Side-chain changes in an antibody Fv modelled against a lamprey thioredoxin domain-containing protein

The starting design was an antibody Fv set against the strands and helices of a thioredoxin domain-containing protein from lampreys (Petromyzontidae). All structures and binding outcomes here were predicted, not measured.

Target: VTFYFSSQSDFDEIKGCAGSRLIILFFTAKWCGPCQQIKEPYHTMAEKEEYNAVFCEVDVDEAADLLSSFGINCMPTFVFFKDGIQLEKLEGGSQGNLRKRIEKYE

Starting design: VH: QVQLQQPGAEVVKPGASVRLSCKASGYLFRFSTYNWVKQRPGQGLEWIGNIYPKNGKTNHNEKFKSKATLTADTSSSTAYMQLSSLTSDDSAVYYCARSSYRIYRFRYWGQGTTLTVSS VL: DVQMTQSPASLSVSVGETVTITCRASENIDNYVAWYQQKQGKSPQLLVYAAEYLGAGVPSRFSGSGSGTQYSLKINSLQSEDFGSYYCQHYGSTTVTFGSGTKLEIK

Here is the predicted structure of the unmutated complex.
């Protein structure tokens, strides 16, 4: 499953629980067409358990503090975290680019 | 890795209430959604409703809105369903299932609690 | 709420045969369909989601298809462990609807 949250304190809890696993943050909005198109593929990746990763979802309309702290400027944006380090911020809704980064960083 | 533990059976009298439990193992209990499904003997599956423990928001099948009350306790990683004013029609297996927030398809199921409403 | 009309209610078939189970939605549901297998005395298990994607560990002899209001689950080369009940499910809204189920019996 994916893990939905809206605050920095929520993210701090997720980081504490993830251990050394890759954390993926899917920044999305209900009004964002490309976000809606990649939503099911994203959840599919999380459900197959083929990746050693924690799949998270953040609605930008509910998470202003997180947008600010991550510098989110467009939707969708995927942020990759591992071992307390932000590895990359991937903008756009390409399923292929998303999969490549998950495979690279997991 | 994710397991949902439910008591195997409950026996209650007509007119009473019962609270069924679903204890989640694993992590991040409060950030995903817990669903309840009814199955009468020899019958199909009926979705009752769900809860998102982080904020306590619920969705219900309208048929069950007055029958079932959904709660969650994050300190024990346990989702609860209280069924009120029990009748023989409430005798069924009740499953809990874990899903993503707002994506209500169910990979993780409990083994179910068999509720018997008997005089 | 979306109504899911599942057919047939039951099938009696032999090992090795191909089975198709169908589910019709009362409105367009944009592929938000899941399929479950339930063996007698057990919890349901996810087979297919988003109309066509196989769940984790599901054998490739299972497949899902469809669009709009019409969806199908197909089992190629039926195995003895495949008997049981099958349910479709719509999950594209804040509420969930199951089909009435199909009991698959091995002849």
């Amino acid at each position: 499953v994916t893990f939905y949250f809206s605050s920095q304190s929520d993210f701090d809890e997720i980081k504490g629980c993830a251990g050394s696993r890759l954390i993926i943050l899917f920044f999305t909005a209900k009004w964002c067409g490309p976000c809606q198109q990649i939503k099911e593929p994203y959840h599919t990746m999380a459900e197959k358990e083929e990746y050693n990763a924690v799949f998270c979802e953040v609605d930008v309309d509910e998470a202003a503090d997180l947008l600010s702290s991550f510098g989110i400027n467009c939707m969708p944006t995927f942020v990759f975290f591992k071992d307390g380090i932000q590895l990359e911020k991937l903008e756009g809704g390409s399923q292929g680019n998303l999969r490549k980064r998950i495979e690279k960083y997991e | 890795q994710v397991q949902l533990q439910q008591p195997g059976a409950e026996v209650v009298k007509p007119g009473a209430s019962v609270r069924l439990s679903c204890k989640a193992s694993g992590y991040l209990f409060r950030f995903s959604t817990y669903n309840w499904v009814k199955q009468r003997p020899g019958q199909g599956l009926e979705w009752i409703g769900n809860i998102y423990p982080k904020n306590g928001k619920t969705n219900h099948n309208e048929k069950f809105k007055s029958k079932a009350t959904l709660t969650a306790d994050t300190s024990s990683s346990t989702a609860y369903m209280q069924l009120s004013s029990l009748t023989s029609d409430d005798s069924a297996v009740y499953y809990c299932a874990r899903s993503s927030y707002r994506i209500y398809r169910f990979r993780y199921w409990g083994q179910g609690t068999t509720l018997t409403v008997s005089s | 709420d979306v109504q899911m009309t599942q057919s047939p209610a039951s099938l009696s078939v032999s090992v090795g045969e191909t089975v198709t189970i169908t589910c019709r939605a009362s409105e367009n549901i944009d592929n938000y369909v899941a399929w479950y297998q339930q063996k007698q005395g057990k919890s349901p298990q996810l087979l297919v989601y988003a109309a066509e994607y196989l769940g984790a560990g599901v054998p490739s002899r299972f497949s899902g298809s469809g669009s709009g209001t019409q969806y199908s689950l197909k089992i190629n080369s039926l195995q003895s462990e495949d008997f049981g009940s099958y349910y479709c499910q719509h999950y594209g809204s804040t509420t969930v609807t199951f089909g009435s189920g199909t009991k698959l019996e091995i002849k």

Numbering runs sequentially along each chain; binder residues are marked VH or VL, and unmarked residues are the target's. In CDR-H1, VH Y27, L28 and F31 covered a hydrophobic patch around F3, I14 and C17. Beside it, VH R30 and K54 paired with the acidic D10, and VH R30 also with E13. CDR-H3 reached from V1 and Y4 to the helix bearing K39, E40 and H43, which VL also met. Each mutant was compared with the parent, the best design up to that point.

The first mutant, Y to S at VH position 101 and R to K at VH position 102, was predicted to boost binding greatly. VH R102 had sat near the like-charged K30, whereas the lysine lay against Y4 and formed a salt bridge with E62. The serine kept little of the tyrosine's contact with Y4, but VH S100 moved against that residue. Better charge pairing and less crowding may both have helped. This mutant became the parent.

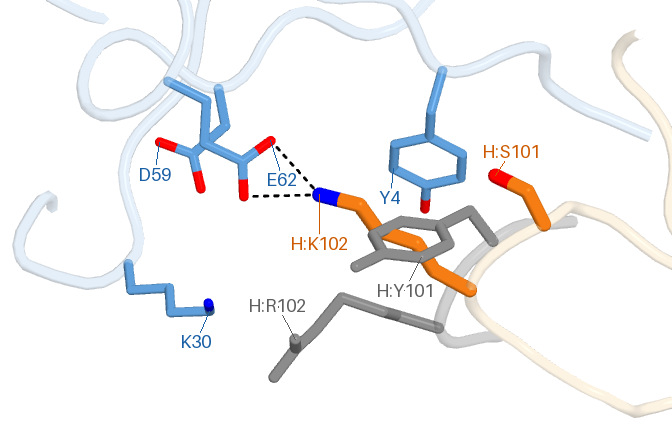
VH Y101S and R102K with target Y4, K30, D59 and E62, showing old side chains in gray, new ones in orange and target residues in blue. These views use one predicted model apiece and draw its polar contacts as dashes; the description keeps to bonds found in a majority of the models.

Changing F to A at VH position 31 and A to N at VL position 50 was predicted to diminish binding sharply. The complex could not be modelled reliably. Alanine lacks the ring that had spanned F3, D10, E13 and I14, though asparagine beside E40 may also have cost something.

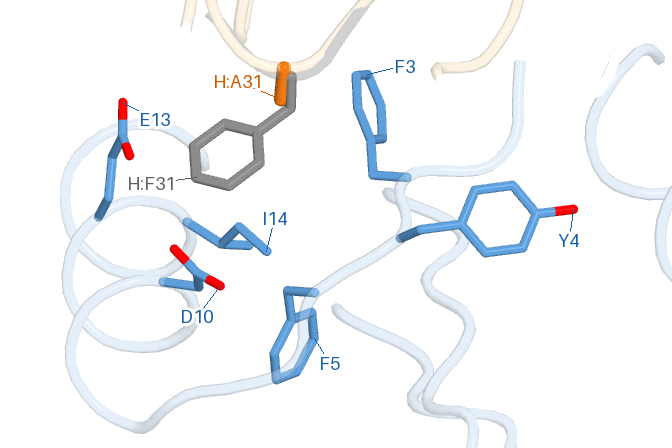
VH F31A with target F3, Y4, F5, D10, E13 and I14.

With T to A at VH position 33 and S to Y at VH position 101, predicted binding was greatly reduced. VH position 33 made no lasting contact either way. The restored tyrosine met Y4 again while VH S100 and K102 lost it, suggesting that the ring displaced its neighbors.

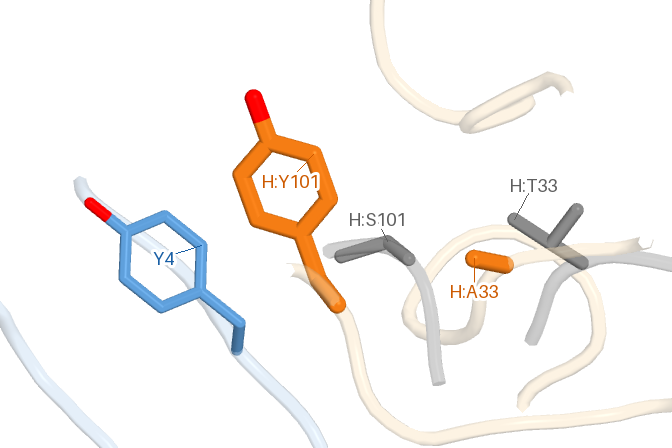
VH T33A and S101Y with target Y4.

A mutant with I to E at VH position 103 and V to S at VL position 33 was expected to be a stronger binder. The isoleucine had only grazed Y4 and H43; the glutamate formed a salt bridge with K39, despite lying near the acidic E40. VH R105 gave up E40 and now engaged H43 and E47. The new charge pair plausibly helped, although the VL change, which made no steady contact, was not tested alone. This mutant became the parent.

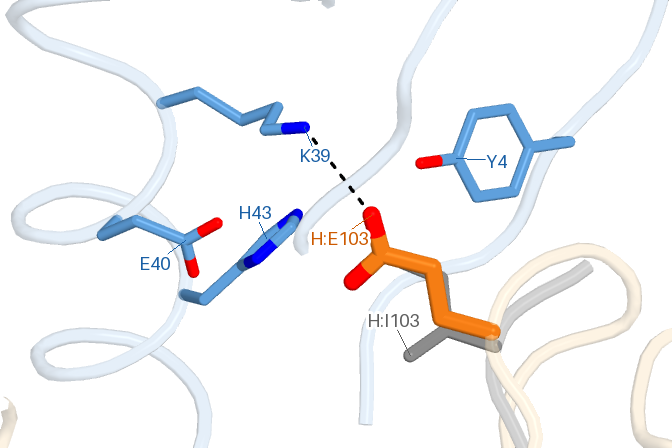
VH I103E with target Y4, K39, E40 and H43.

Combining S to Y at VH position 101 with R to F at VH position 105 was computed to be highly unfavorable. The tyrosine again lay against Y4. Phenylalanine, with no charge or polar group, lost the arginine's hydrogen bond to H43 and salt bridge with E47.

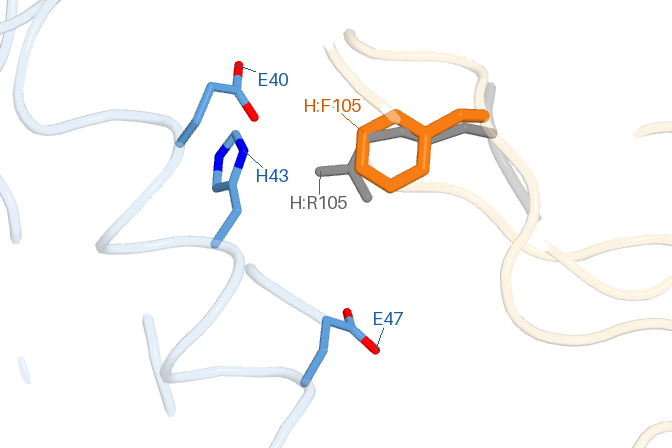
VH R105F with target E40, H43 and E47.

The pair R to Y at VH position 105 and Y to K at VL position 32 was predicted to weaken binding. The new tyrosine hydrogen-bonded to E47 but could not pair with its charge. In VL, a hydrogen bond to K39 gave way to a probably repulsive approach of two lysines.

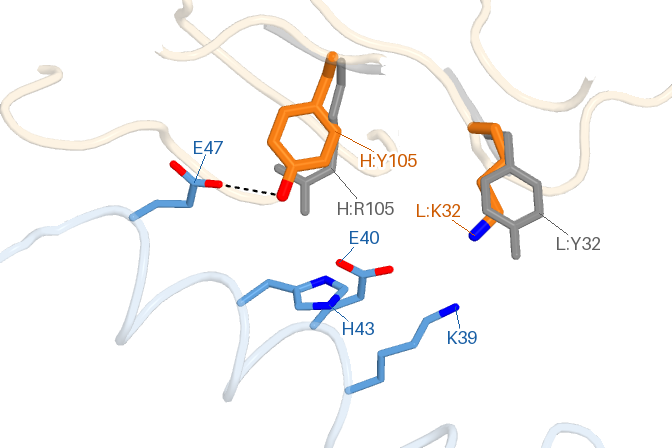
VH R105Y and VL Y32K with target K39, E40, H43 and E47.

Changing S to Y at VH position 99 and S to E at VH position 101 gave what was expected to be a much weaker binder. No dependable placement on the target emerged. The serines had only brushed V1 and Y4, respectively, so larger residues may not have fitted the loop.

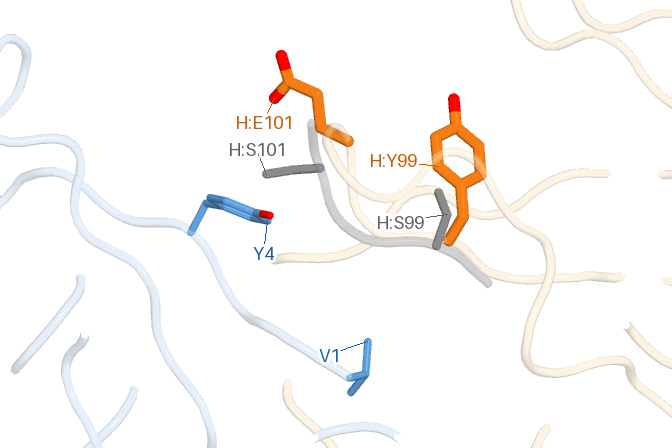
VH S99Y and S101E with target V1 and Y4.

Predicted binding was reduced by S to P at VH position 101 with Y to F at VL position 53. Proline made fuller contact with Y4, and phenylalanine stayed against E40. The contacts did not explain the loss; a constrained backbone or the missing hydroxyl might.

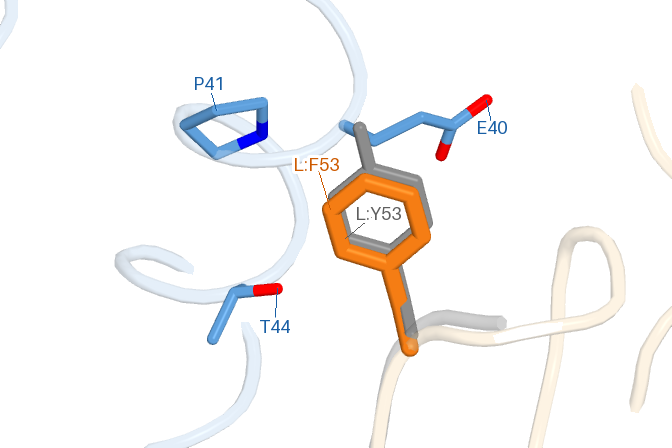
VL Y53F with target E40, P41 and T44.

The mutant carrying F to L at VH position 31 and R to F at VH position 105 was predicted to diminish binding severely. Leucine held I14 but lost F3, D10 and E13, while the new phenylalanine hardly reached E47. Both the hydrophobic patch and the helix thus lost partners.

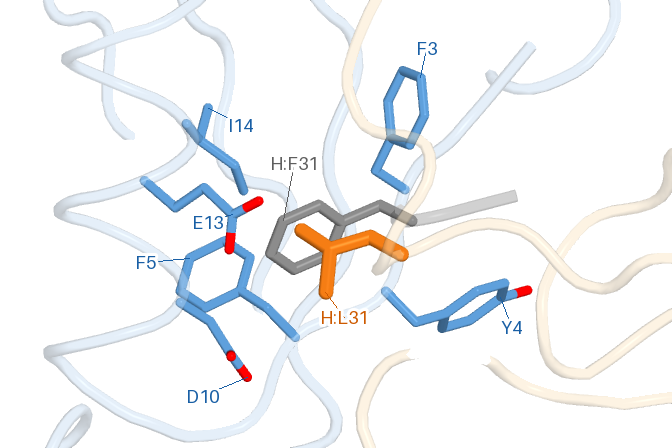
VH F31L with target F3, Y4, F5, D10, E13 and I14.

Changing R to N at VH position 30 and S to L at VH position 99 was computed to be strongly unfavorable. The short, neutral asparagine lost the salt bridge with E13, although VH K54 picked one up. Leucine gained nothing at V1, and VL contacts with K39, H43 and T44 fell away, suggesting a wider shift.

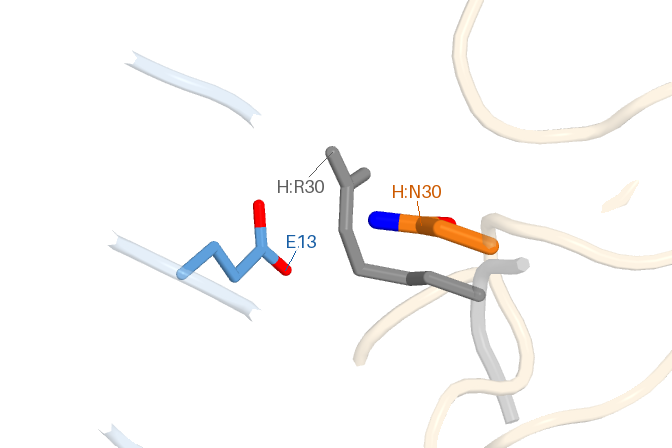
VH R30N with target E13.

With T to A at VH position 33 and Y to S at VL position 32, predicted binding was essentially unchanged, and the parent was kept. The VL hydrogen bond to K39 and the VH R105 salt bridge with E47 disappeared, perhaps offset by VH K102 reaching D59 and VH E103 reaching Y4. Tolerance of the alanine here pointed to VH Y101 as the likelier cause of their earlier joint loss.

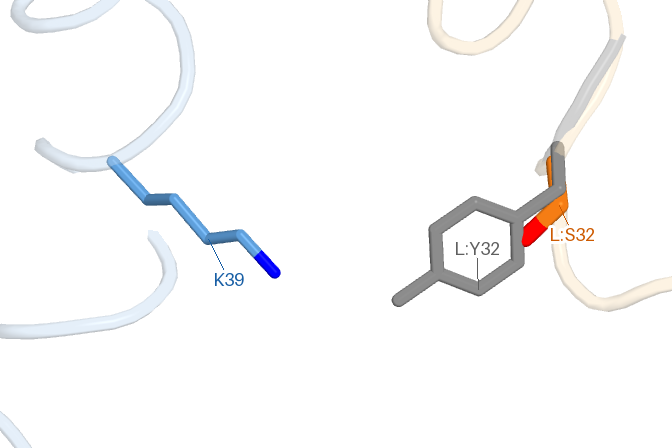
VL Y32S with target K39.

A mutant with S to T at VH position 101 and R to Y at VH position 105 was expected to be a weaker binder. Threonine, like serine, only skimmed Y4. The tyrosine made slight contact with H43 and E47 in place of the arginine's polar bonds, the more visible of the two differences.

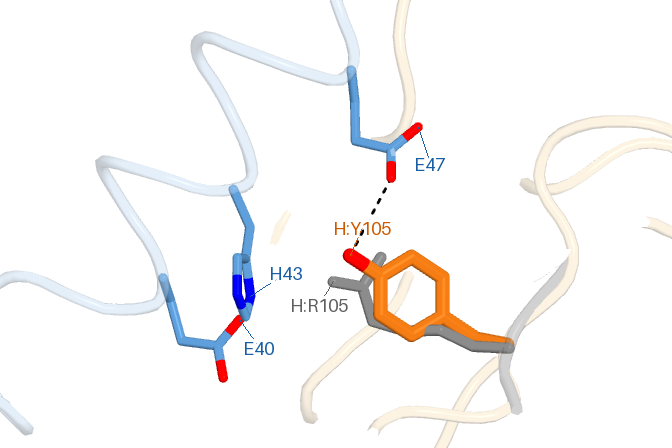
VH R105Y with target E40, H43 and E47.

Together, L to Q at VH position 28 and Y to F at VH position 108 were predicted to weaken binding greatly. The polar glutamine kept F3 but left I14 and C17, and VH Y27 also slipped off F3. Phenylalanine retained V1 but lacked the hydroxyl that had bonded to E49.

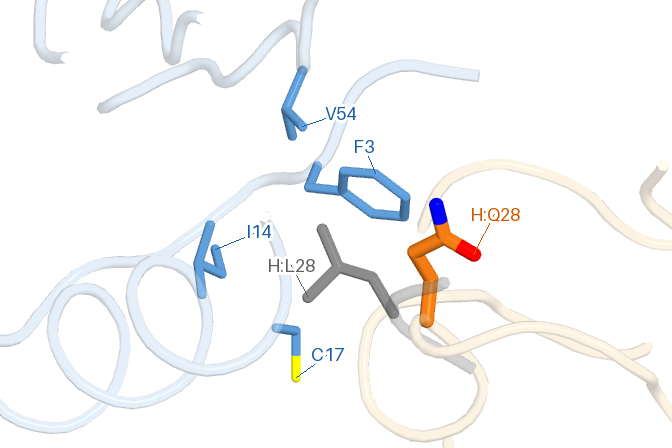
VH L28Q with target F3, I14, C17 and V54.

Predicted binding was much reduced by F to L at VH position 31 with S to L at VH position 99. The first leucine reached D10 and I14 but not F3 or E13, and the second remained marginal at V1. An aliphatic side chain appeared unable to cover the same area as the ring.

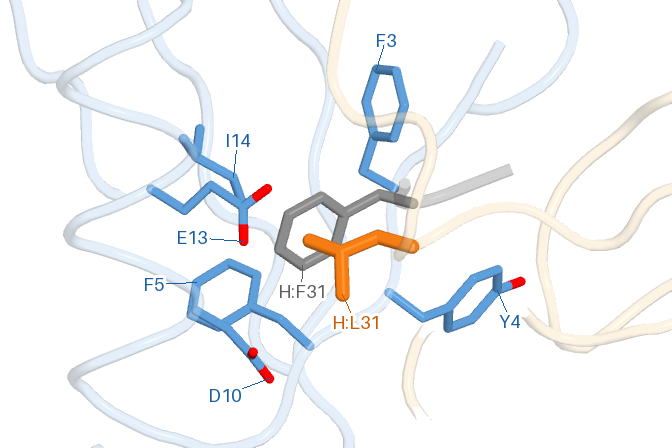
VH F31L with target F3, Y4, F5, D10, E13 and I14.

Changing R to S at VH position 107 and A to G at VL position 50 was computed to be roughly neutral, so the parent stood. Serine traded the salt bridge with E49 for a hydrogen bond to E47, and glycine loosened the contact with E40. Neither original contact seemed essential.

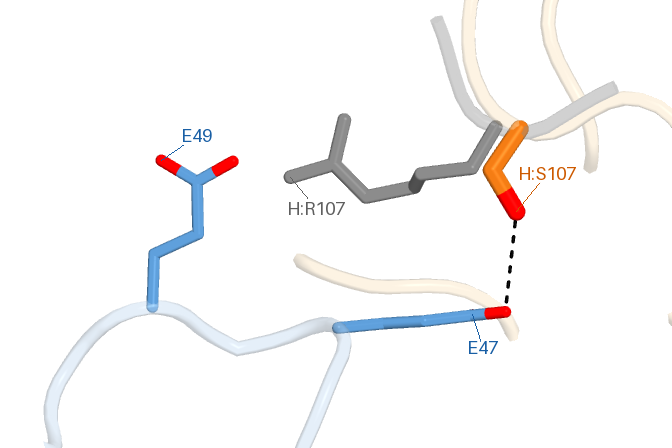
VH R107S with target E47 and E49.

The combination of F to L at VH position 31 and S to G at VH position 32 was predicted to diminish binding markedly. Leucine retained only I14, and glycine lost the serine's light touch on V1 and F3. New contacts from VH Y27, L28 and R30 evidently did not compensate.

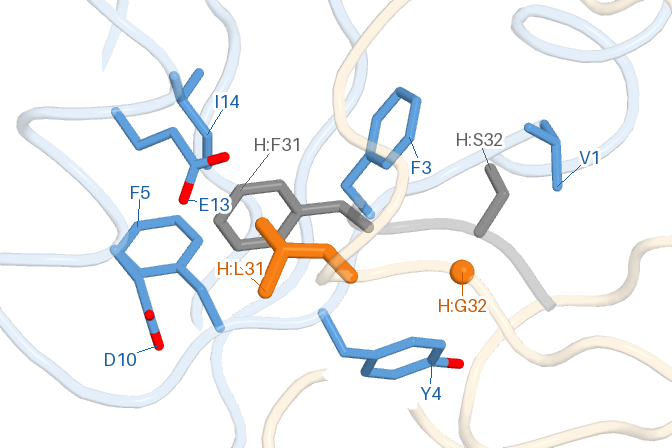
VH F31L and S32G with target V1, F3, Y4, F5, D10, E13 and I14.

For R to S at VH position 107 with Y to I at VL position 49, predicted binding was about unchanged, and the parent was retained. Serine again bonded to E47. Isoleucine lost the framework tyrosine's hydrogen bonds to E40 and T44 and only grazed the helix, a tolerance the contacts did not explain.

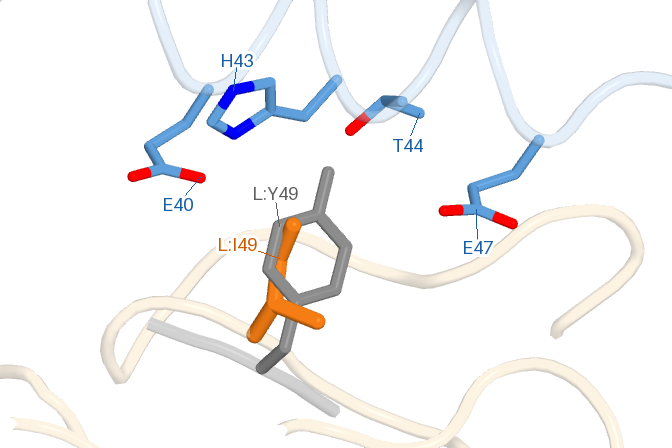
VL Y49I with target E40, H43, T44 and E47.

The changes R to E at VH position 98 and Y to R at VL position 32 were computed to be unfavorable. The glutamate kept a faint contact with V1 but lost that with F3, and the new arginine gave up the hydrogen bond to K39. Because serine had been tolerated at that VL position, the added positive charge or the VH charge reversal seemed a likelier cause than the lost bond.

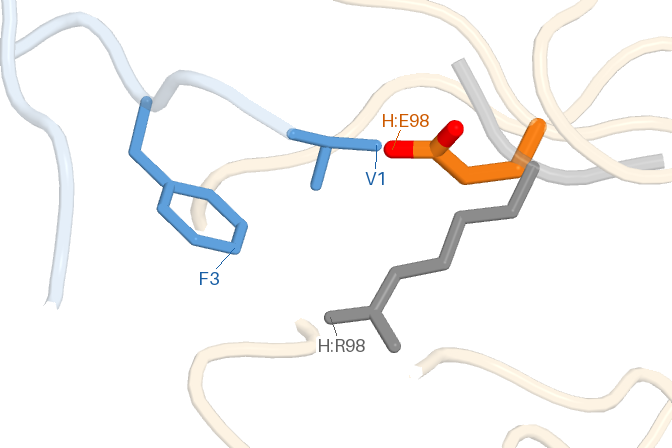
VH R98E with target V1 and F3.

The best design overall was the fourth mutant, carrying VH S101, K102 and E103 and VL S33. It had a confidently modelled interface and was expected to be a much stronger binder than the starting design.

Final design: VH: QVQLQQPGAEVVKPGASVRLSCKASGYLFRFSTYNWVKQRPGQGLEWIGNIYPKNGKTNHNEKFKSKATLTADTSSSTAYMQLSSLTSDDSAVYYCARSSSKEYRFRYWGQGTTLTVSS VL: DVQMTQSPASLSVSVGETVTITCRASENIDNYSAWYQQKQGKSPQLLVYAAEYLGAGVPSRFSGSGSGTQYSLKINSLQSEDFGSYYCQHYGSTTVTFGSGTKLEIK

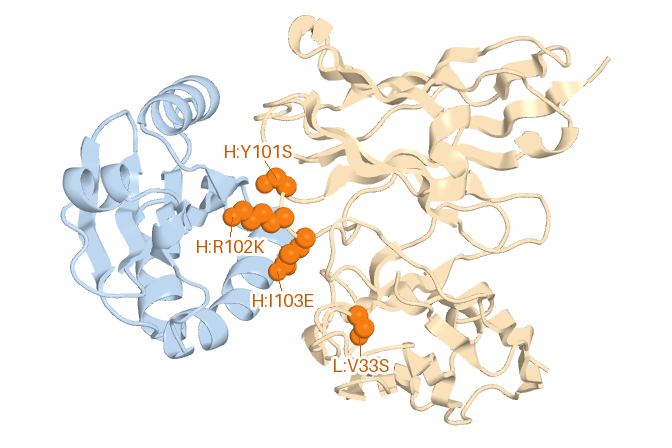
The whole final complex, with the target in pale blue, the binder in pale orange and side chains that differ from the start as orange spheres.

Although changes were always paired, leaving individual roles inferred, the predictions favored hydrophobic cover of F3, I14 and C17, with leucine at VH 28 and an aromatic ring at VH 31. Around this patch they favored complementary charges: VH R30 at E13, VH K54 at D10, VH K102 at E62, VH E103 at K39 and VH R105 at H43 and E47. Small serines were preferred at VH 99 and 101, while VH 107 and VL 49 tolerated replacement. The predictions argued against shrinking VH 31, making VH 28 polar, adding bulk at VH 99 or 101, putting an aromatic residue at VH 105, and placing a positive charge at VL 32 near K39.